Researcher: The target is a PH domain-containing protein from Flavobacterium.

Target sequence: MNYSENHIFTYIVEFRGGTYCTQVHAENVEASISKWLDNIKKEKNEIMFLGDKTIHALECQINSPIYPPTQLDRLKNIWFLSLNSKSGSFSINIVKTSNS

Starting minibinder: MRIDVPAGNPNLTVTVELYKAKDTDLVHAKVALDYKGDEASFNIIFDKKKATLESLMEELREAIEKYASDFEGYKEAERLVPEAVAKAILEALS

Here is the predicted structure of the unmutated complex.
Amino acid sequence: MNYSENHIFTYIVEFRGGTYCTQVHAENVEASISKWLDNIKKEKNEIMFLGDKTIHALECQINSPIYPPTQLDRLKNIWFLSLNSKSGSFSINIVKTSNS
Amino acid sequence: MRIDVPAGNPNLTVTVELYKAKDTDLVHAKVALDYKGDEASFNIIFDKKKATLESLMEELREAIEKYASDFEGYKEAERLVPEAVAKAILEALS
Repeated sequence: MNYSENHIFTYIVEFRGGTYCTQVHAENVEASISKWLDNIKKEKNEIMFLGDKTIHALECQINSPIYPPTQLDRLKNIWFLSLNSKSGSFSINIVKTSNS
Repeated sequence: MRIDVPAGNPNLTVTVELYKAKDTDLVHAKVALDYKGDEASFNIIFDKKKATLESLMEELREAIEKYASDFEGYKEAERLVPEAVAKAILEALS
């Protein structure tokens, strides 16, 4: 049994002009990032230009972050995450959503 | 906030989107480039209280080299973007 409630985090990802949305379960926003990356590895055929080099660049940034997800000014339960790759930038809005 | 940044080359389009952090001085800047239809983009993250023209130019040079080296407009971007974008960012945050 987990220490804390298992939460749903909704990822709204902008990459190369496309918007890609998914949801992950995690204890907190920081833990949700690796869960998100696991999801897109499973679905990489669904996202153009998301090859092994891009995934590796994301892994490197996630495992050694200079800055954690940034809570946006004046908003609750919304964070912004910026990642880079040679194939393009990732602009990510992370929203904590309640279980129904 | 979105900024269209004049770069001094009619074939190079530069835009900047700024995202401000809650209760910190951190700013995320997404820089998007278009050169003759080829596109590149990258983010930089900086502390608005500590940023200078020189520090932003260096971050921009490093990001261009790392993330836009295969971009068709790489040589123009390397030459023009650091100063133009750094000045635009500082003006927007003043």

Modeller: All structures and binding changes here are computed predictions, not laboratory measurements.

Researcher: In step 1, do the binder edits Lys20→Phe, Ala21→Thr and Tyr67→Thr improve binding?

Modeller: No, they make predicted binding far worse, so the starting design stays. Binder Tyr67 originally rests against target Asn84 and Ser85, while positions 20 and 21 only graze the target loop around Asp73. The variant cannot be placed reliably on the target. Losing the aromatic ring may matter, but the three edits cannot be separated.

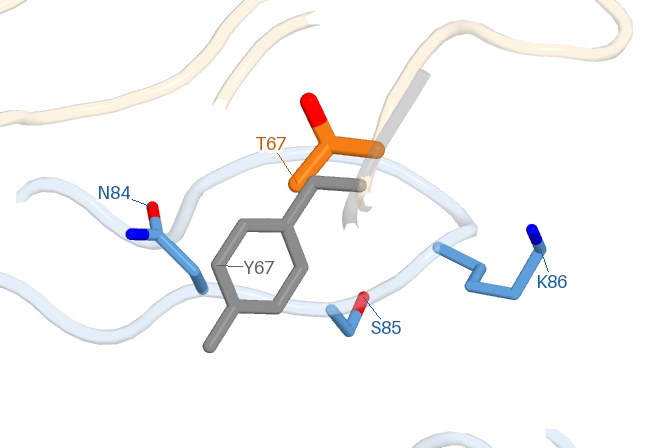
Binder Tyr67→Thr beside target Asn84, Ser85 and Lys86, with the old side chain gray, the new one orange and target residues blue. Each close-up shows one of several predicted models, with close polar atoms joined by dashes; a bond that most other predictions lack is treated as absent in the text.

Researcher: Is step 2, with Tyr19→Arg, Lys66→Ala and Tyr67→Ile, predicted to strengthen or weaken binding?

Modeller: It is predicted to weaken it, and is dropped. It removes two binder rings that lie against the target, Tyr19 on Phe80 and Tyr67 on Asn84 and Ser85, along with a lysine that hardly reaches target Lys86. No dependable binding arrangement emerges, so the replacements' contacts are unknown.

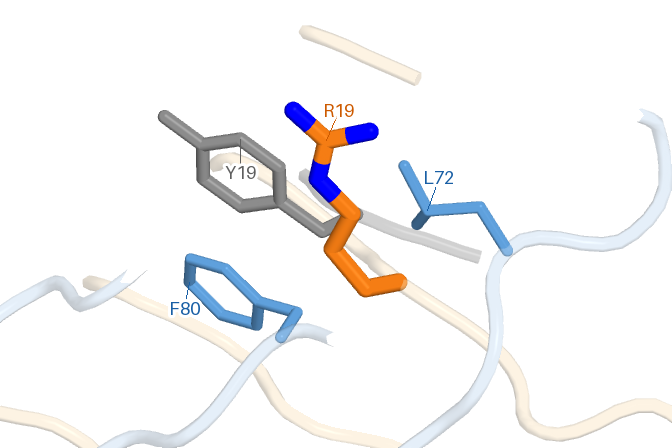
Binder Tyr19→Arg with target Leu72 and Phe80.

Researcher: Would Ala21→Leu, Lys22→Arg and Ser41→Asp be worth keeping in step 3?

Modeller: Not especially; predicted binding barely changes, and they are left out. Binder Leu21 settles against target Thr70 and Leu72, and Asp41 retains serine's hydrogen bonds to target Ser89. Arg22 trades contacts with target Gln71 for a salt bridge to Asp73. However, it sits near target Arg74, and binder Asp23 approaches target Asp73, so repulsion between like charges may offset the gains.

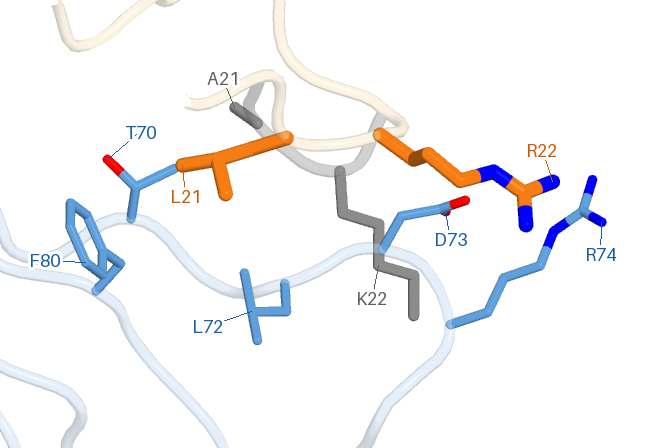
Binder Lys22→Arg and Ala21→Leu with target Thr70, Leu72, Asp73 and Arg74, the old binder overlaid on the new pose.

Researcher: Should step 4's combination of Lys20→Tyr, Ser41→Leu and Tyr67→Gln be avoided?

Modeller: Yes, modelled binding drops sharply, and it is discarded. There is no trustworthy complex to inspect. Leucine lacks the hydroxyl of binder Ser41, which hydrogen-bonds to target Ser89, and glutamine lacks the ring that lies on target Asn84 and Ser85. Either loss could contribute, as could the new bulk at binder position 20.

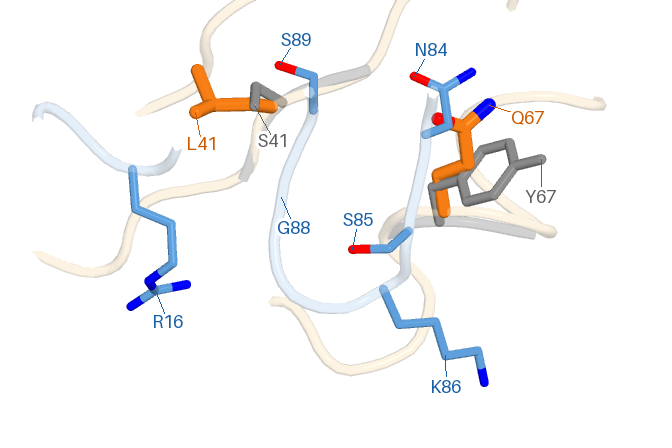
Binder Ser41→Leu and Tyr67→Gln with target Asn84, Ser85 and Ser89, the variant overlaid on the earlier pose.

Researcher: Do Ala21→Gln, Phe42→Asn and Ser69→Tyr cost us anything in step 5?

Modeller: Yes, a great deal of predicted binding is lost, so we stay with the start. Binder Ser69 normally hydrogen-bonds to target Lys86, whereas Ala21 and Phe42 only brush the target. Removing a hydrophobic strand residue like Phe42 might unsettle the binder's own fold, but the variant's placement is too uncertain to reveal a cause.

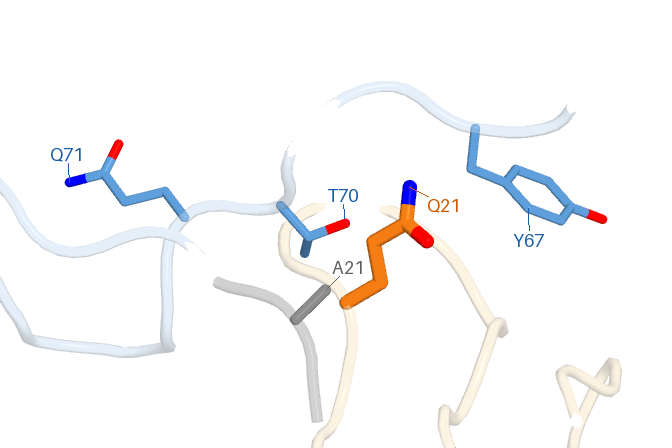
Binder Ala21→Gln with target Tyr67, Thr70 and Gln71.

Researcher: Does step 6, with Tyr19→Lys, Thr24→Asn and Met57→Lys, improve binding?

Modeller: Yes, predicted binding improves, and this becomes the best design so far. Binder Lys19 still leans on target Phe80, plausibly because its long hydrocarbon stem can stand in for a ring. Asn24 just reaches target Thr70, and position 57 makes no lasting contact. Meanwhile, binder Lys22 loses its hold on target Gln71 and nears the like-charged Arg74. These contacts do not explain the gain.

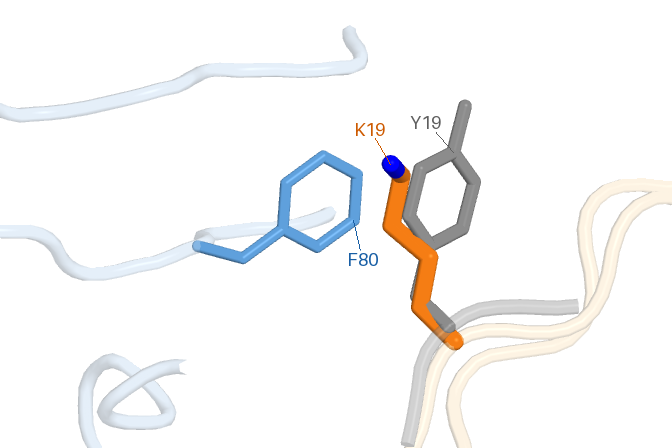
Binder Tyr19→Lys with target Phe80.

Researcher: Building on that, does step 7 strengthen or weaken binding with Ser41→Asp, Asn43→Phe and Ser94→Ala?

Modeller: Neither; predicted binding stays about the same, so nothing carries forward. Binder Phe43 spreads across target Ser82, Ser89 and Ser91, but gives up asparagine's side-chain hydrogen bonds to target Leu83, Asn84 and Phe90. Asp41 still bonds to target Ser89, and position 94 has no stable partner. Binder His28 also stops pressing on target Thr70, so gains and losses may cancel.

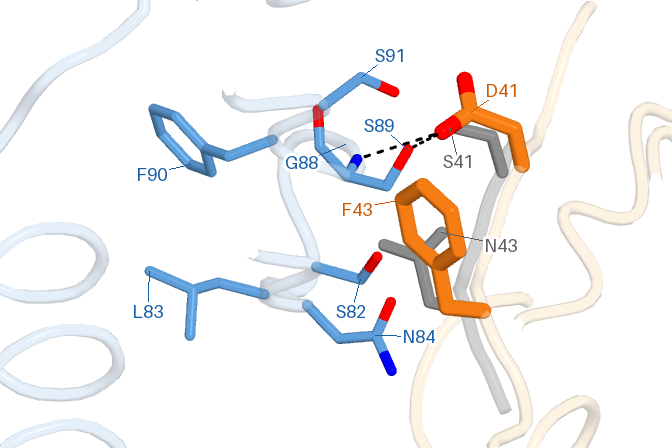
Binder Asn43→Phe and Ser41→Asp with target Ser82, Asn84, Ser89 and Ser91.

Researcher: If step 8's Lys30→Asn, Phe42→His and Ile45→Phe were adopted, would they be worth keeping?

Modeller: No, computed binding declines steeply with them. Binder Ile45 sits against the target's Tyr67, while Lys30 and Phe42 only skim the target strands near Ser89. A rigid ring might fit poorly in isoleucine's place, or the fold might miss Phe42. Without a credible bound structure, both remain guesses.

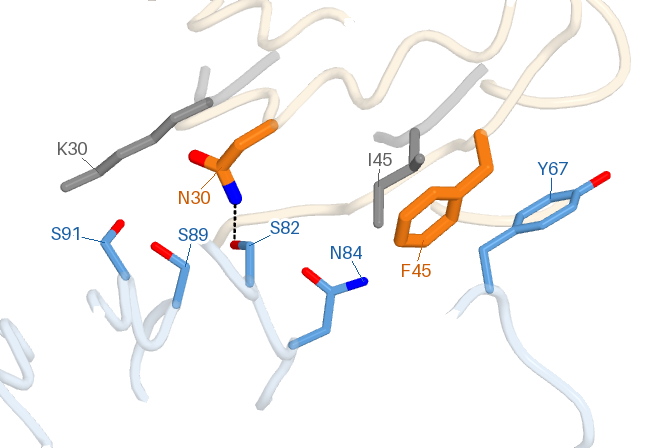
Binder Ile45→Phe and Lys30→Asn with target Tyr67, Ser89 and Ser91.

Researcher: Should we avoid Asn43→Phe, Lys66→Leu and Lys75→Glu in step 9?

Modeller: Not necessarily; the set is predicted to be neutral, though it is not adopted. Binder Phe43 again exchanges side-chain hydrogen bonds for wider contact with the target's serines. Leu66, like the lysine, scarcely meets target Lys86, and position 75 stays uninvolved. Binder His28 loses its packing with target Thr70, and Ser41 its bond to the backbone of target Ser89, which may cancel any benefit.

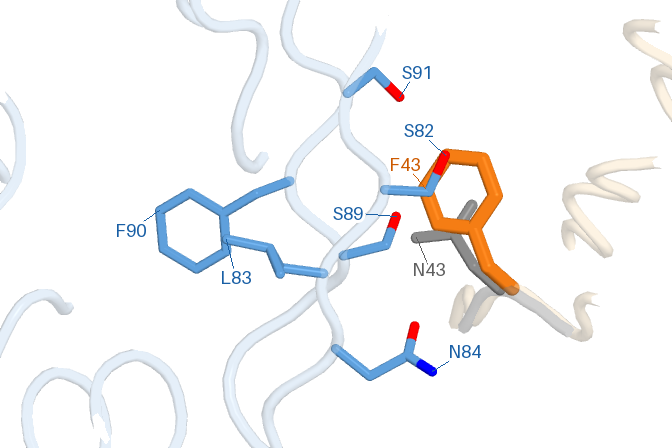
Binder Asn43→Phe with target Ser82, Asn84, Ser89 and Ser91.

Researcher: Is there a cost to Lys22→Trp, Asn43→Ser and Ser69→Tyr in step 10?

Modeller: Yes, predicted binding falls, and the step 6 design stays. Binder Trp22 lies against target Asp73 and Arg74, but Ser43 keeps only its backbone hydrogen bond to target Asn84, and Tyr69 loses serine's bond to target Lys86. Position 43 thus gives up hydrogen bonds without covering more surface, a plausible part of the decline.

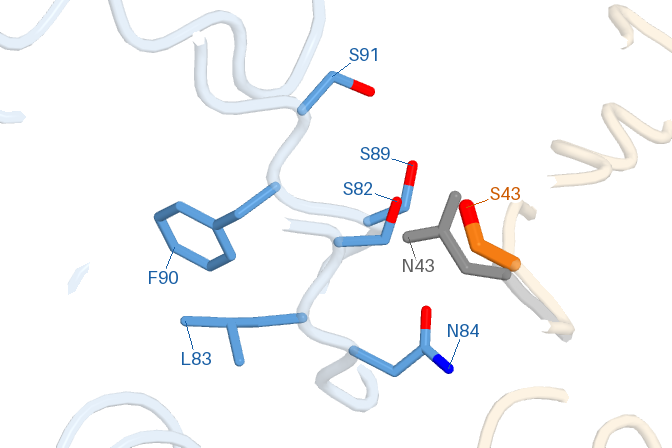
Binder Asn43→Ser with target Ser82, Leu83, Asn84 and Phe90.

Researcher: In step 11, do Asp23→Glu, Leu26→Ile and Ser41→Asp improve binding?

Modeller: Yes, modelled binding improves, and all three join the best design so far. The binder loop engages target Asp73 differently: the backbones of Lys22 and Glu23 hydrogen-bond to it, and Ala21 replaces Lys22 in resting against it. Ile26 preserves contact with the target's Tyr67, and Asp41 the bonds to target Ser89. Since Asp41 also appears in two neutral steps, the loop is an appealing explanation, but no edit is isolated.

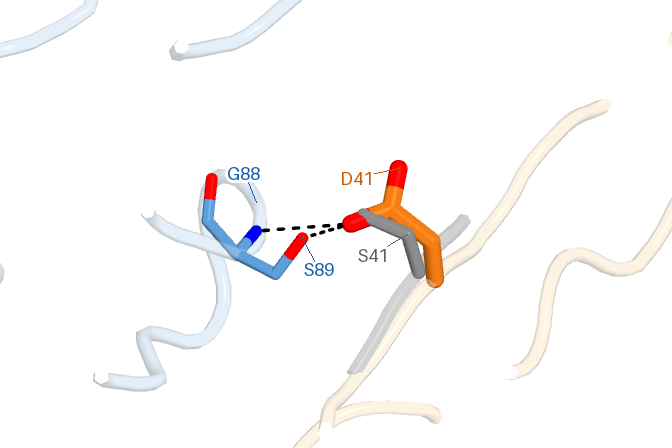
Binder Ser41→Asp with target Gly88 and Ser89.

Researcher: Is Lys66→Asp alone, in step 12, expected to strengthen or weaken binding?

Modeller: It is expected to weaken it, so lysine stays. Either side chain only grazes target Lys86, and the acid forms no salt bridge there. Elsewhere, binder Ser69 loses its hydrogen bond to that lysine, and the binder loop loses its backbone bonds to target Asp73. The damage appears indirect, perhaps through a shift in how the binder sits.

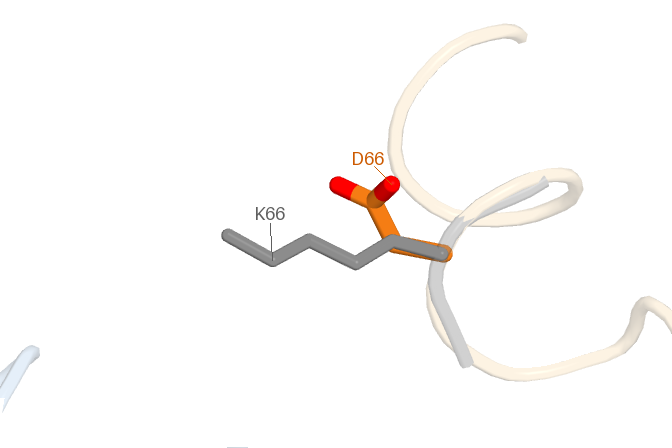
Binder Lys66→Asp, with no target residue close enough to be drawn.

Researcher: Would step 13's Lys19→Gln, Ala21→Gly and Lys66→Leu be worth keeping?

Modeller: No, predicted binding declines greatly. Binder Gln19 still meets target Phe80, and Leu66 remains marginal. Gly21 loses alanine's snug contact with target Asp73, while the backbone of binder Lys22 switches from that residue to target Gln71. Glycine may loosen the loop, but these modest changes do not fully explain so large a fall.

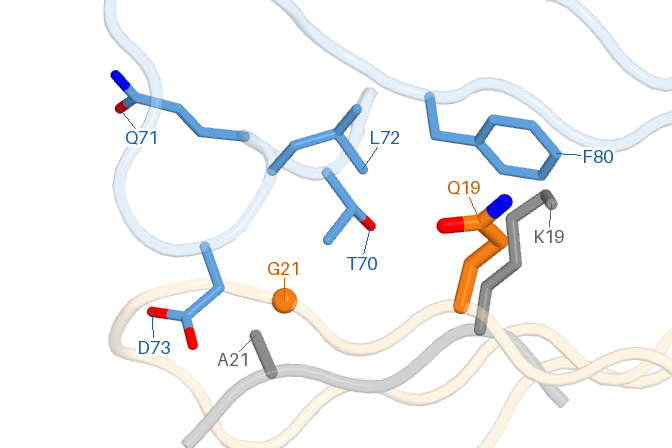
Binder Lys19→Gln and Ala21→Gly with target Gln71, Asp73 and Phe80.

Researcher: Should Asn43→Tyr, Ile44→Met and Tyr67→Ser be avoided in step 14?

Modeller: Not necessarily; they are neutral in the prediction, and the step 11 design stays. Binder Tyr43 gives up asparagine's side-chain bonds but covers target Phe80, Ser82, Ser89 and Ser91, hydrogen-bonding to the last. Met44 makes no lasting contact, and Ser67 hardly reaches target Asn84 and Ser85. A gain from one ring may balance the loss of another.

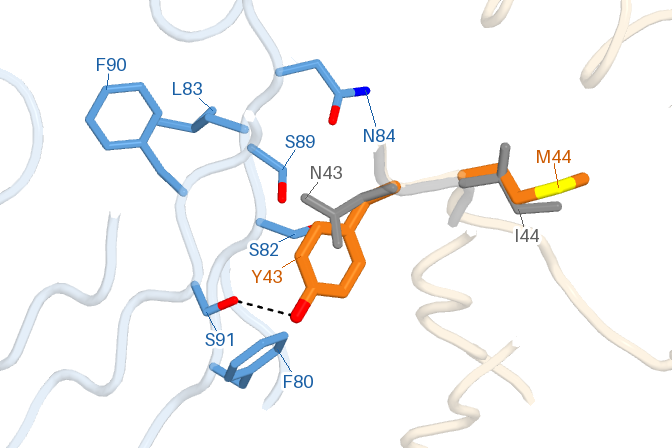
Binder Asn43→Tyr and Ile44→Met with target Phe80, Ser82, Ser89 and Ser91.

Researcher: Does step 15 cost us anything with Glu23→His, Phe42→Tyr and Tyr67→Glu?

Modeller: Yes, computed binding weakens, and the edits are set aside. Binder His23 contacts target Asp73, with a side-chain hydrogen bond replacing the backbone one, and Tyr42 remains peripheral. Glu67 still touches target Asn84 and bonds to the backbone of Lys86, but leaves Ser85. The new polar contacts may not repay the lost aromatic surface, though any of the edits could contribute.

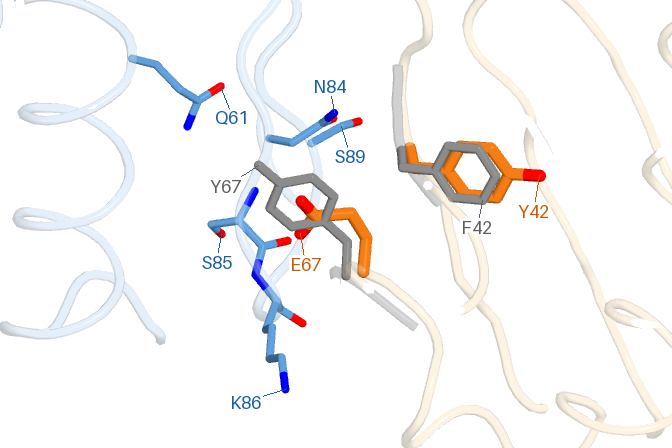
Binder Tyr67→Glu and Phe42→Tyr with target Asn84, Ser85, Lys86 and Ser89.

Researcher: Does Asn43→Phe by itself improve binding in step 16?

Modeller: Yes, predicted binding improves, making this the best design so far. The ring lies across target Phe80, Ser82, Ser89 and Ser91, and the backbone bond to target Asn84 survives. That coverage apparently outweighs losing asparagine's side-chain bonds and some packing by binder His28 and Ile45. In steps 7 and 9 the ring does not rest on target Phe80, which may explain the difference, although other binder residues differ too.

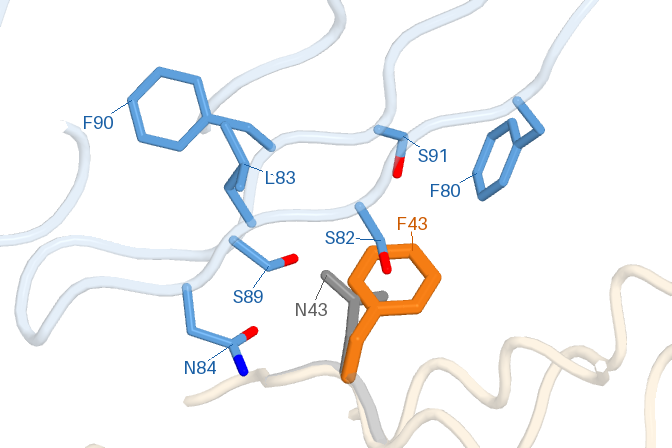
Binder Asn43→Phe with target Phe80, Ser82, Asn84, Ser89 and Ser91.

Researcher: Is Phe46→Ile predicted to strengthen or weaken binding in step 17?

Modeller: Neither; predicted binding is about level, and phenylalanine stays. Binder Phe46 only brushes the target's Tyr67, and isoleucine makes no persistent contact, so there is probably little to lose here.

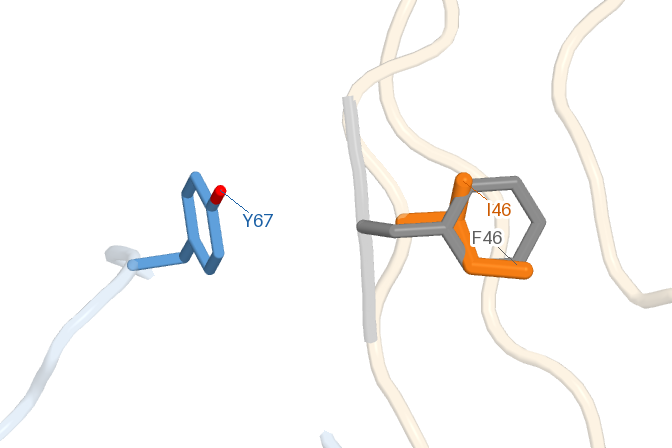
Binder Phe46→Ile with target Tyr67.

Researcher: Would Glu23→Ser, Asp41→Lys and Tyr67→Gln be worth keeping in step 18?

Modeller: No, predicted binding declines severely. In the best design so far, binder Glu23 forms a salt bridge with target Arg74, Asp41 bonds to target Ser89, and Tyr67 rests on target Asn84 and Ser85. The edits remove one charge, reverse another and take away a ring. Disturbing all three patches may be too much, but the variant has no reliable placement to confirm it.

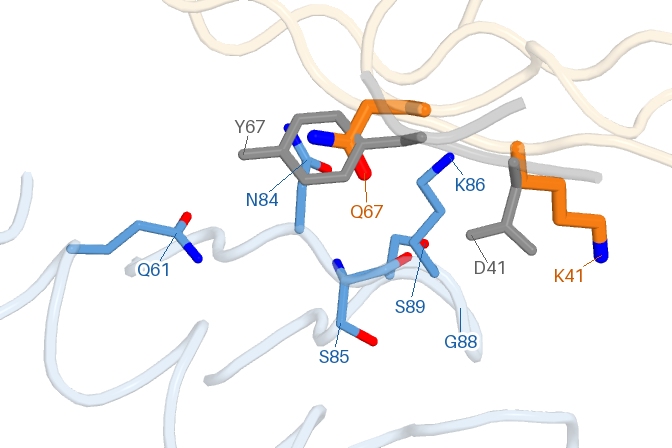
Binder Tyr67→Gln and Asp41→Lys with target Asn84, Ser85, Lys86 and Ser89.

Researcher: Which design is best overall?

Modeller: The step 16 design, predicted to bind far better than the start, with a confidently modelled interface. It carries Tyr19→Lys, Asp23→Glu, Thr24→Asn, Leu26→Ile, Ser41→Asp, Asn43→Phe and Met57→Lys.

Final sequence: MRIDVPAGNPNLTVTVELKKAKENDIVHAKVALDYKGDEADFFIIFDKKKATLESLKEELREAIEKYASDFEGYKEAERLVPEAVAKAILEALS

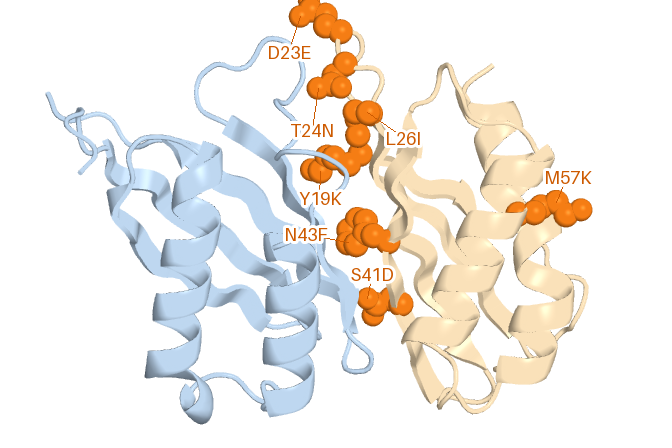
The whole final complex, with the target pale blue, the binder pale orange and side chains that differ from the start as orange spheres.

Researcher: What does this target want from a binder?

Modeller: The predictions favor covering the target's strand surface around Phe80 and Ser82. Phenylalanine at binder position 43 is the only edit shown to help alone, and its benefit may depend on reaching Phe80. Binder Lys19 and His28 also meet that target ring, with His28 hydrogen-bonding to target Thr70 and Ser82. Aliphatic side chains at binder positions 26 and 45 suit the target's Tyr67.

Around that centre, they favor polar partners: binder Asp41 or Ser41 for target Ser89, Glu23 for target Arg74, and Ser69 and Asp70 for a hydrogen bond and a salt bridge with target Lys86. Binder Ala21 lies on target Leu72, and the binder's Tyr67 on target Asn84 and Ser85.

They argue against aspartate at binder position 66. More tentatively, because the edits come in groups, they disfavor glycine at 21, leucine or lysine at 41, serine at 43, tyrosine at 69, and replacing Lys20 or Phe42. Every variant lacking the binder's Tyr67 is also predicted to bind worse, except the one that gains a ring at 43.